Biochemist: The target is a glutathione S-transferase from Pseudomonadota.

Target sequence: MRPEEKVHQPWLDRQWSKAERALDALNEAPPRLAGKLHAGHLAVAAALGYLNLRFEGKWERGRPKLKRWLKRFEEVHPELAKLLPHE

Starting nanobody, numbered sequentially along the chain: QVQLVETGGGLVQAGGSLRLSCAASGRTFSYLIIAWFRQAPGTEREFVALINIRGSTNYADSVKGRFVISRDNDKNMAYLQMNSLKSEDTAIYYCGARFVLFGSRPRSEDSYSYWGQGTQVTVSS

Here is the predicted structure of the unmutated complex.
Amino acid sequence: MRPEEKVHQPWLDRQWSKAERALDALNEAPPRLAGKLHAGHLAVAAALGYLNLRFEGKWERGRPKLKRWLKRFEEVHPELAKLLPHE
Amino acid sequence: QVQLVETGGGLVQAGGSLRLSCAASGRTFSYLIIAWFRQAPGTEREFVALINIRGSTNYADSVKGRFVISRDNDKNMAYLQMNSLKSEDTAIYYCGARFVLFGSRPRSEDSYSYWGQGTQVTVSS
Repeated sequence: MRPEEKVHQPWLDRQWSKAERALDALNEAPPRLAGKLHAGHLAVAAALGYLNLRFEGKWERGRPKLKRWLKRFEEVHPELAKLLPHE
Repeated sequence: QVQLVETGGGLVQAGGSLRLSCAASGRTFSYLIIAWFRQAPGTEREFVALINIRGSTNYADSVKGRFVISRDNDKNMAYLQMNSLKSEDTAIYYCGARFVLFGSRPRSEDSYSYWGQGTQVTVSS
């Protein structure tokens, strides 16, 4: 472990807490998939795909609405899902 | 909605071979990662093999070198060729499918959204 990683640990904990609060807010009110697709849908799907790649999908813990939302997004937009971050 | 149907199970002698098929409904097959899992009585469903949308494969250590997963997107089919079968391979084999964003642990059954009914493979000594 590098020395700068030790110095940055409190900052990294704060950034992760911010991400968790954002994920909780999205779980309470996911972007509606009915109607016109917009940049917010793509941004959320891309972020979740990235979190699956980099953070082993820990975002799913306690977030069943957002989990169902992502599943539905892929069912409706499989061609777009294919283009976003994934394994 | 994706529906999956497994076929090709049966009784086979140890050392023998068997080919399982997984037929998928609809026009979304080419966007799906396909996996085979198996479950023996009294055990948890365990990962066997997967094939992603680009044809890359991954295998459980217990089946490497003996099993081959493949897919035919034109026919909406995936296959599991099982060679050098052992009594330990006796199980119900399930085909599972997922789209590419869902699921973070590709060897975990909770990463798969669609499942077939399963097909029994029994390996006799």

Structural biologist: Every structure and outcome here is a prediction, not an experimental measurement.

Biochemist: What happens to binding with serine in place of the binder's Val100 and lysine in place of Pro106?

Structural biologist: It is predicted to fall sharply, so the starting design remains the incumbent. Val100 rests against target His86 and makes a backbone hydrogen bond to Glu74, while binder Pro106 has no steady contact. The variant cannot be placed reliably. Losing a hydrophobic side chain or proline's stiffness could be responsible.

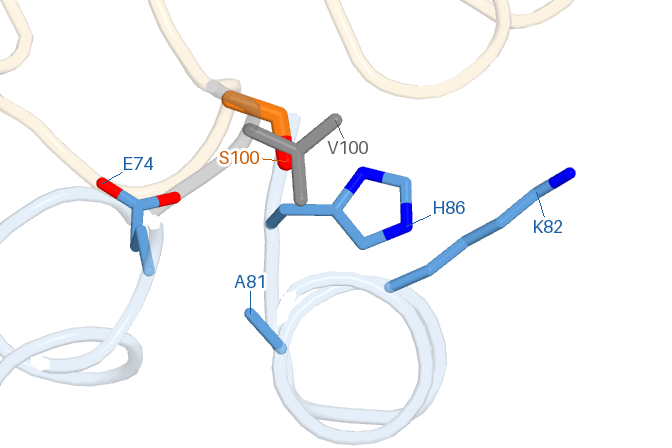
Serine in place of Val100 near target Glu74 and His86, with the old side chain gray, the new one orange and target residues blue. Throughout, dashed lines are the polar contacts of just the one model drawn; the discussion ignores those that don't recur across predictions.

Biochemist: Is it true that methionine in place of Tyr31, with asparagine in place of Leu101, binds more poorly?

Structural biologist: Yes, far more poorly in the prediction, with no dependable structure. Tyr31 lies against target Pro78, Glu79 and Lys82. Binder Leu101 nestles among target Leu70, Phe73, Ala81 and Leu84, greasy surroundings that probably suit a polar amide badly.

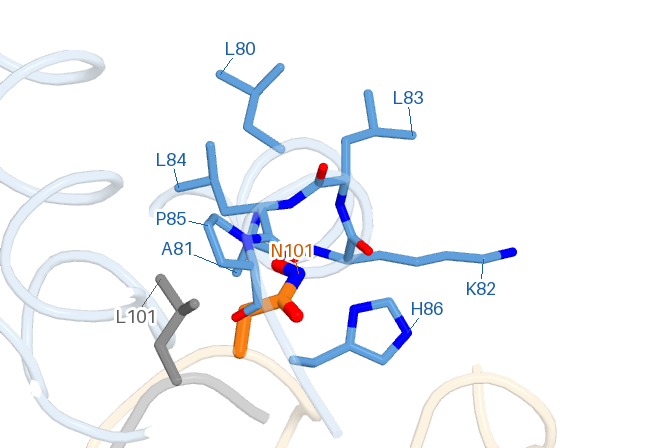
Asparagine in place of Leu101, near target Ala81 and Leu84.

Biochemist: Briefly, how do lysine in place of Tyr31 and leucine in place of Val100 change binding?

Structural biologist: They severely erode predicted binding, leaving the binder's position uncertain. Lysine might complement target Glu79, but Lys82 is also close and the ring is gone. Leucine may fit differently from compact valine.

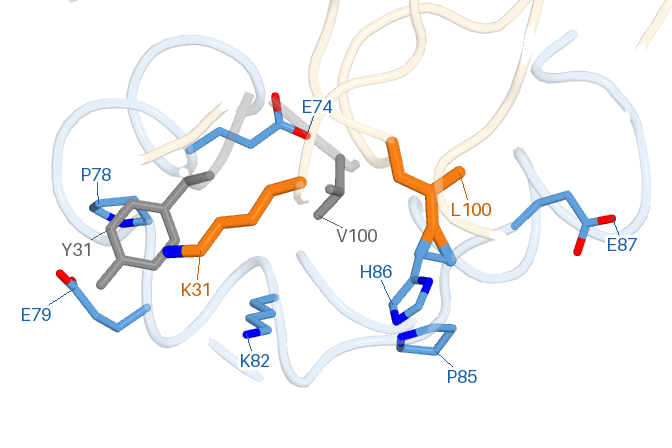
Leucine in place of Val100 and lysine in place of Tyr31, near target Glu79, Lys82 and His86.

Biochemist: With glycine in place of Phe99 and tryptophan in place of Ser113, would binding suffer?

Structural biologist: No, it is predicted to improve, and this becomes the incumbent. Ser113 meets only target Lys71, whereas tryptophan spreads across Lys71, Glu74 and Glu75. Glycine gives up phenylalanine's packing on target Glu74, Glu75 and Pro78, and just grazes Glu74. It may make room for the indole, though neither substitution is tested alone. Binder Val100 also gains target Ala81, and binder Gly103 bonds to target Glu60, while binder Tyr114 loses its packing on target Glu75.

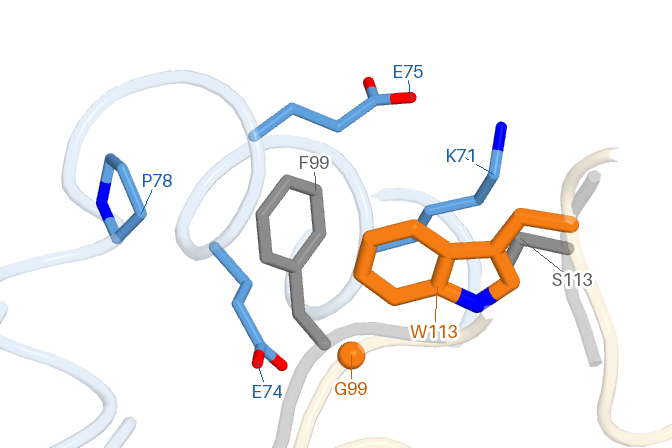
Tryptophan in place of Ser113 and glycine in place of Phe99, near target Lys71, Glu74 and Glu75.

Biochemist: Is phenylalanine in place of Gly103, with glycine in place of Trp113, better, worse or the same?

Structural biologist: Far worse, by prediction, with no reliable placement. The indole's broad contact is removed, and a ring may crowd the loop where its backbone bonds to target Glu60.

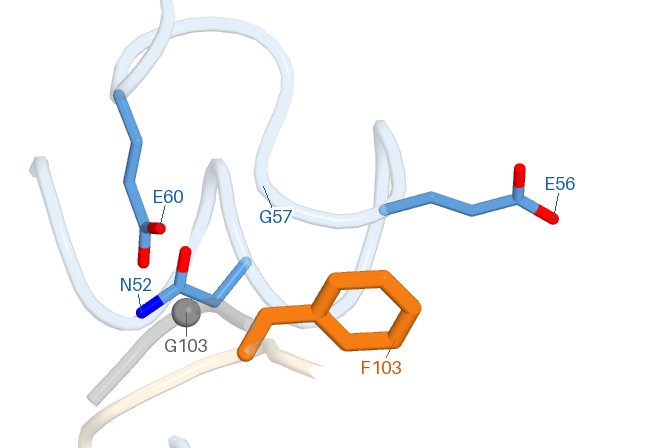
Phenylalanine in place of Gly103, near target Asn52 and Glu60.

Biochemist: What happens with alanine in place of Gly103 and asparagine in place of Ser104?

Structural biologist: Predicted binding stays about level, and the incumbent stays too. Both positions lose backbone hydrogen bonds to target Glu60, but asparagine's side chain bonds to it as serine's does. Alanine merely brushes target Asn52, so a methyl seems tolerable.

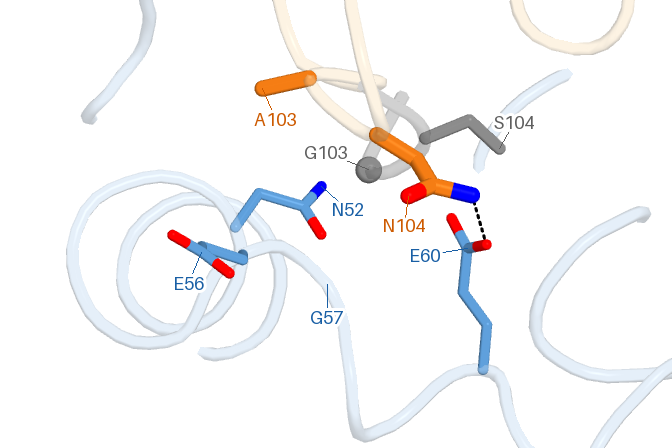
Asparagine in place of Ser104 and alanine in place of Gly103, near target Asn52 and Glu60.

Biochemist: Does tyrosine in place of Val100, with valine in place of Trp113, bind more poorly than the incumbent?

Structural biologist: Yes, the predicted loss is large, and no trustworthy arrangement emerges. Tyrosine may be too bulky beside target Ala81 and His86, and valine too short to span tryptophan's patch.

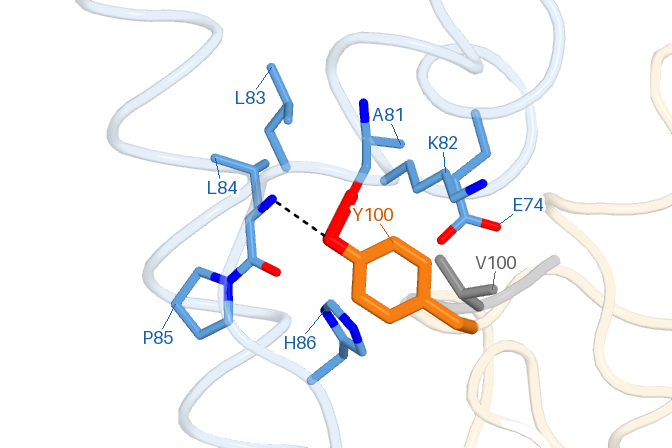
Tyrosine in place of Val100, near target Ala81 and His86.

Biochemist: Explain the effect of aspartate in place of Gly99, phenylalanine in place of Leu101 and asparagine in place of Tyr114.

Structural biologist: They greatly weaken modelled binding, and the geometry is unresolved. Aspartate could repel target Glu74, phenylalanine could overfill leucine's site, and asparagine may not reach target Glu75, tyrosine's hydrogen-bond partner.

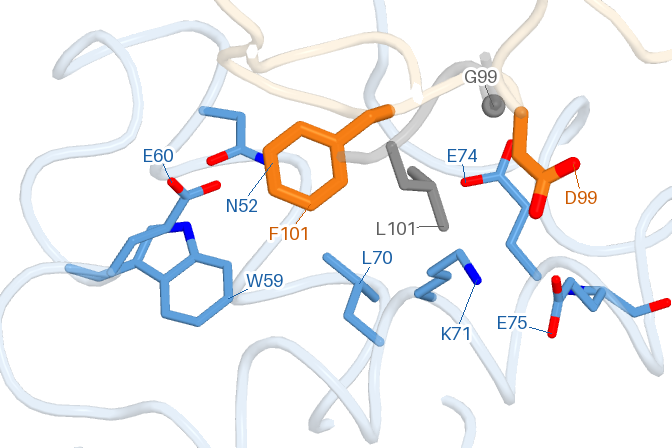
Phenylalanine in place of Leu101 and aspartate in place of Gly99, laid onto the earlier design's pose near target Leu70 and Glu74.

Biochemist: Would binding suffer with asparagine in place of both Thr28 and Tyr31, and glutamate in place of Gly99?

Structural biologist: Yes, heavily, says the prediction, which offers no firm structure. Thr28 only skims target Pro78, so likelier causes are losing tyrosine's packing or bringing an acid toward target Glu74.

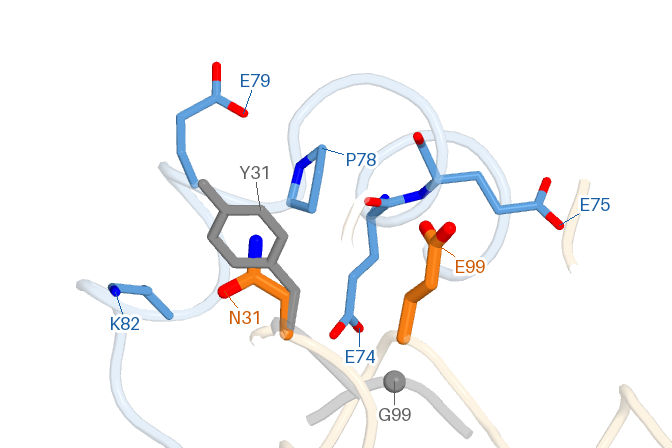
Asparagine in place of Tyr31 and glutamate in place of Gly99, laid onto the earlier design's pose near target Glu74 and Pro78.

Biochemist: How does a variant compare with leucine in place of Tyr31, phenylalanine in place of Val100 and asparagine in place of Asp110?

Structural biologist: It is predicted to be worse. Leucine keeps tyrosine's partners, phenylalanine adds packing on target Glu74 and Lys82, and position 110 still has no steady contact. However, binder Ile53 loses target Lys82, and binder Leu101 loses target Phe73 and Leu84. The larger ring may shift the loop.

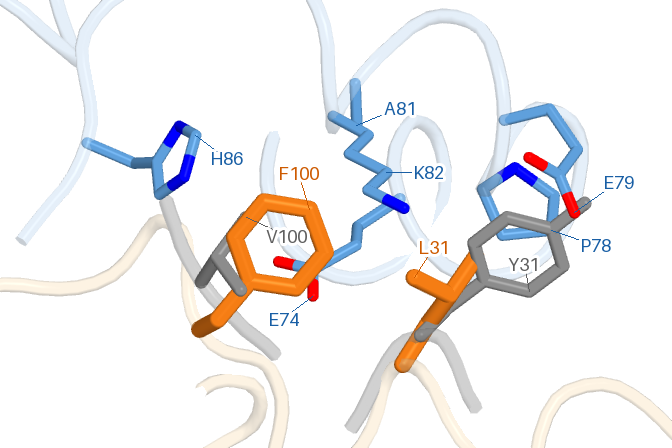
Phenylalanine in place of Val100 and leucine in place of Tyr31, near target Pro78, Lys82 and His86.

Biochemist: What happens with asparagine in place of Thr28, leucine in place of Gly99 and aspartate in place of Tyr114?

Structural biologist: Binding is expected to drop steeply, and the new contacts are uncertain. Leucine may compete for space with the binder's Trp113, while aspartate puts negative charge where tyrosine bonds to target Glu75.

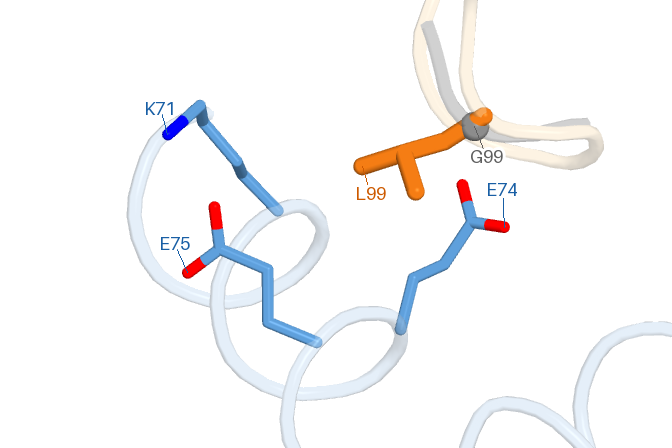
Leucine in place of Gly99, near target Lys71, Glu74 and Glu75.

Biochemist: Is binding poorer with threonine in place of Ile53, lysine in place of Arg98 and glycine in place of Arg107?

Structural biologist: No, it is predicted to be far stronger, and all three enter the incumbent. Their own contacts don't explain it: threonine hardly reaches target Lys82, which isoleucine leans on, and the other positions have no steady contact before or after. Perhaps the long CDR3 loop resettles. Binder Val100, Phe102 and Ser104 gain contacts with target Lys82, Leu70 and Asn52, respectively. Meanwhile binder Leu101 loses target Phe73 and Leu84, and binder Gly103 loses its bond to target Glu60.

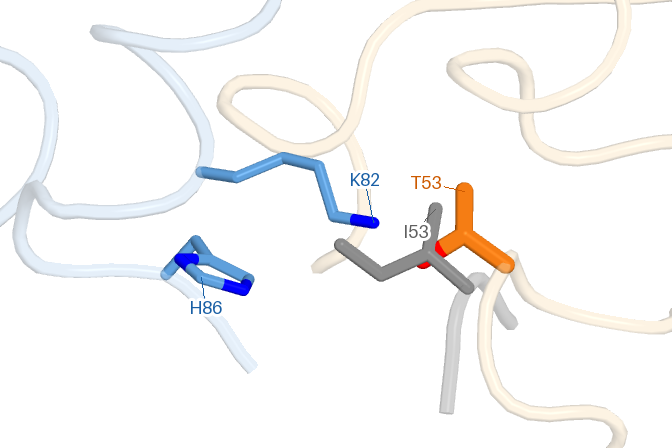
Threonine in place of Ile53, near target Lys82 and His86.

Biochemist: How do leucine in place of Phe102 and asparagine in place of Tyr114 change binding?

Structural biologist: They erode it in the prediction. Leucine keeps target Leu70 and Lys71 but trades Lys67 for Trp59. Asparagine drops the hydrogen bond to target Glu75, and binder Tyr31 and Val100 lose some packing. A new bond from binder Arg27 to the target's Glu75 backbone apparently cannot compensate.

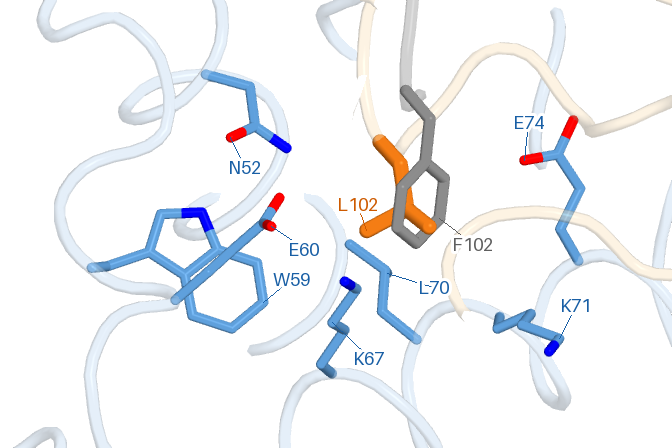
Leucine in place of Phe102, near target Trp59, Lys67 and Leu70.

Biochemist: Would binding suffer with asparagine in place of Tyr31, lysine in place of Phe102 and methionine in place of Trp113?

Structural biologist: Yes, a large loss is predicted, without a credible complex. Three aromatic contacts go at once, and the new lysine may be repelled by target Lys67 and Lys71.

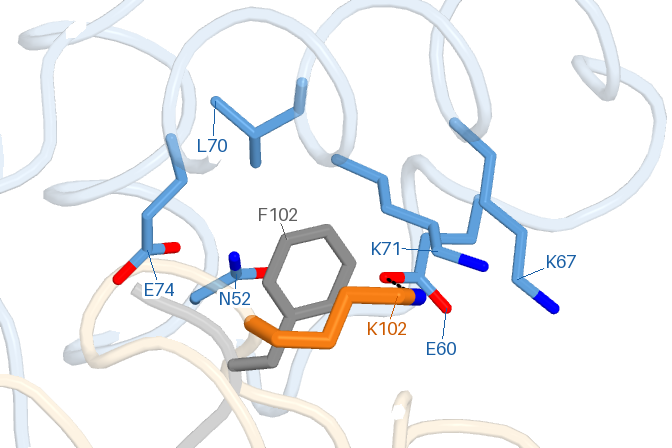
Lysine in place of Phe102, near target Lys67 and Lys71.

Biochemist: Is tyrosine in place of both Phe102 and Gly103 better, worse or the same?

Structural biologist: Far worse, as modelled. Tyr102 retains target Lys67 but leaves Leu70 and Lys71. Where glycine only grazes target Glu87, binder Tyr103 presses on target Asn52, Glu56 and Gly57. It may displace binder Ser104 and Arg105, which lose their bonds to the target's backbone there.

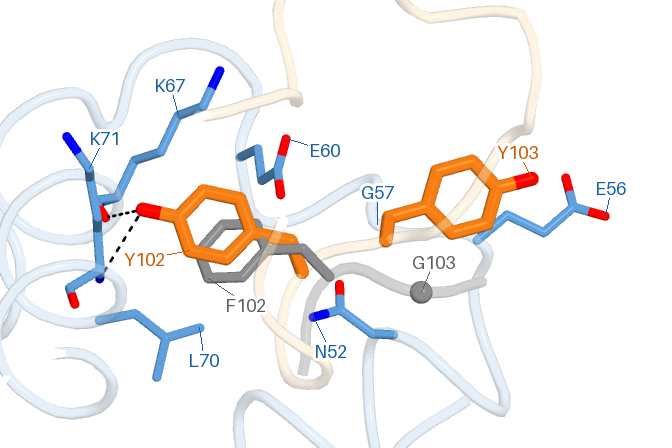
Tyrosine in place of Phe102 and Gly103, near target Asn52, Glu56 and Lys67.

Biochemist: What happens with histidine in place of Arg54 and isoleucine in place of Leu101?

Structural biologist: Predicted binding goes down a long way. Histidine loses only a glancing touch on target His86. Isoleucine keeps leucine's packing on target Leu70, Glu74 and Ala81, and its backbone bonds to Asn52 and Glu74. The contacts leave this round unexplained.

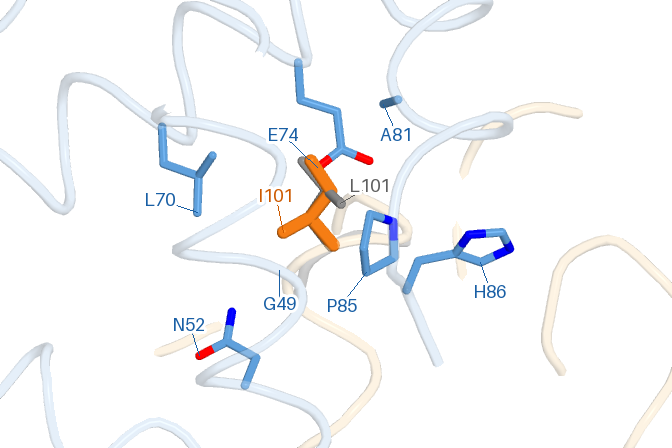
Isoleucine in place of Leu101, near target Asn52, Leu70 and Ala81.

Biochemist: Is binding weaker with tyrosine in place of Phe102, lysine in place of Arg105 and asparagine in place of Tyr114?

Structural biologist: Yes, much weaker by prediction, although tyrosine adds hydrogen bonds to the target backbone at Lys67 and Lys71. Arginine both bonds to target Glu56's backbone and forms a salt bridge with Glu60; lysine manages only a bridge to Glu56. Asparagine again loses target Glu75.

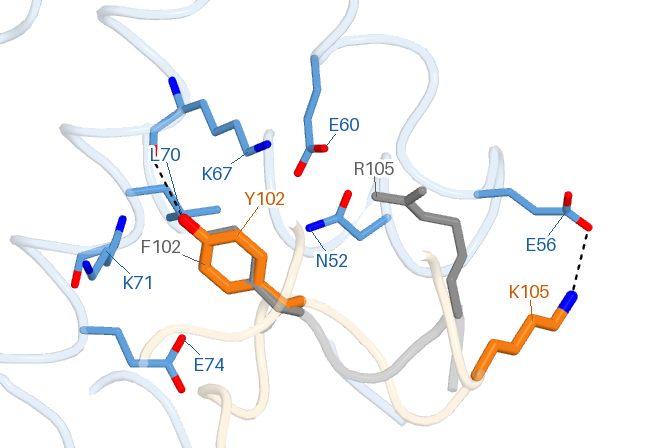
Tyrosine in place of Phe102 and lysine in place of Arg105, near target Glu56, Glu60 and Lys67.

Biochemist: Explain how arginine in place of Gly107 and serine in place of Trp113 affect binding.

Structural biologist: These reversions sharply reduce predicted binding. Serine scarcely reaches target Lys71 and abandons Glu74 and Glu75. Position 107 still has no steady contact, yet binder Ser104 and Arg105 lose their bonds to the target backbone, so either substitution may contribute.

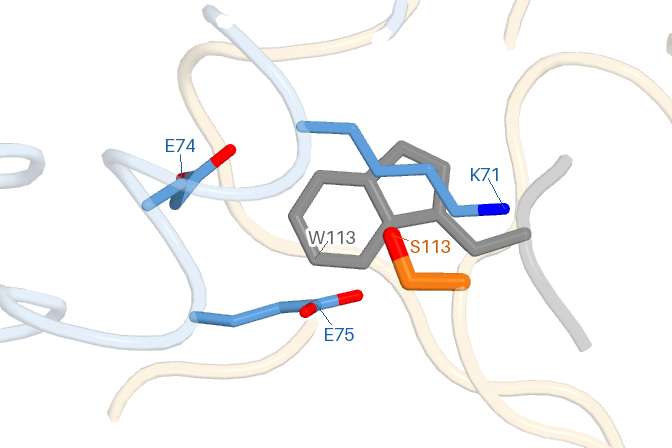
Serine in place of Trp113, near target Lys71, Glu74 and Glu75.

Biochemist: With tyrosine in place of Arg105 and glutamate in place of Trp113, would binding suffer?

Structural biologist: Yes, it is expected to suffer greatly. Tyrosine hydrogen-bonds to target Asn52 and Glu60 but cannot replace the salt bridge. Glutamate keeps only target Lys71 and sits near Glu75, where like charges probably repel.

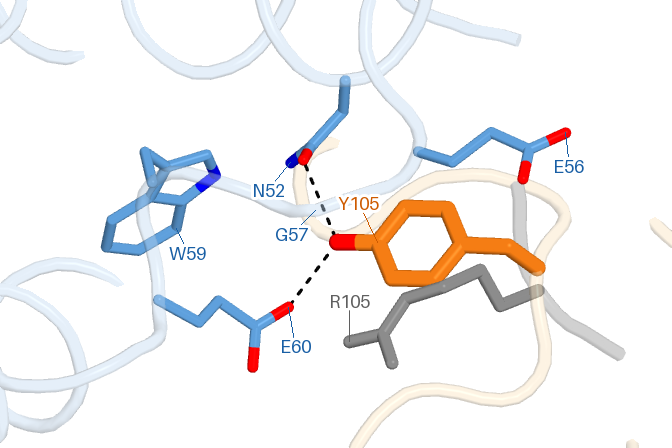
Tyrosine in place of Arg105, near target Asn52, Glu56 and Glu60.

Biochemist: Which design comes out best?

Structural biologist: The incumbent from round twelve, predicted to bind far better than the start. It carries threonine in place of Ile53, lysine in place of Arg98, glycine in place of both Phe99 and Arg107, and tryptophan in place of Ser113.

Its sequence: QVQLVETGGGLVQAGGSLRLSCAASGRTFSYLIIAWFRQAPGTEREFVALINTRGSTNYADSVKGRFVISRDNDKNMAYLQMNSLKSEDTAIYYCGAKGVLFGSRPGSEDSYWYWGQGTQVTVSS

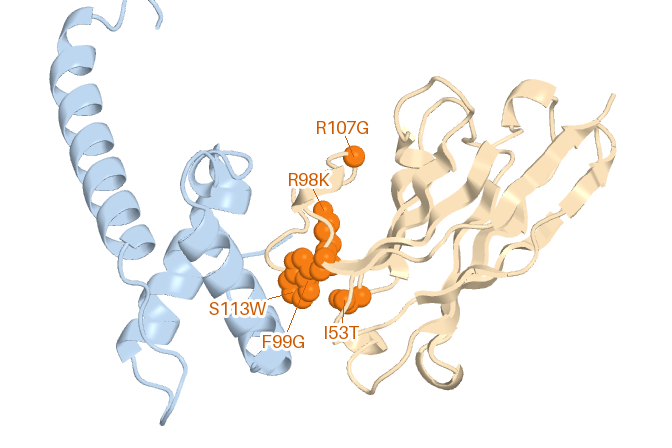
The final complex, with the target pale blue, the binder pale orange and side chains that differ from the start as orange spheres.

Biochemist: What does this target want from a binder?

Structural biologist: The predictions favor a hydrophobic run of Val100, Leu101 and Phe102 against the target surface around Leu70 and Ala81, secured by backbone bonds to target Asn52 and Glu74. Around it they favor aromatics: binder Tyr31 on target Pro78, Glu79 and Lys82, binder Trp113 across target Lys71, Glu74 and Glu75, and binder Tyr114 bonding to that same Glu75. Binder Ser104 and Arg105 supply polar links to target Asn52, Glu56 and Glu60.

They also favor glycine at binder positions 99 and 107, and something small at 103. They disfavor rings at 100 or 103, replacing Leu101, and acids at 99, 113 or 114 facing the target's glutamates. Since every round combines substitutions, each single-position preference remains an inference.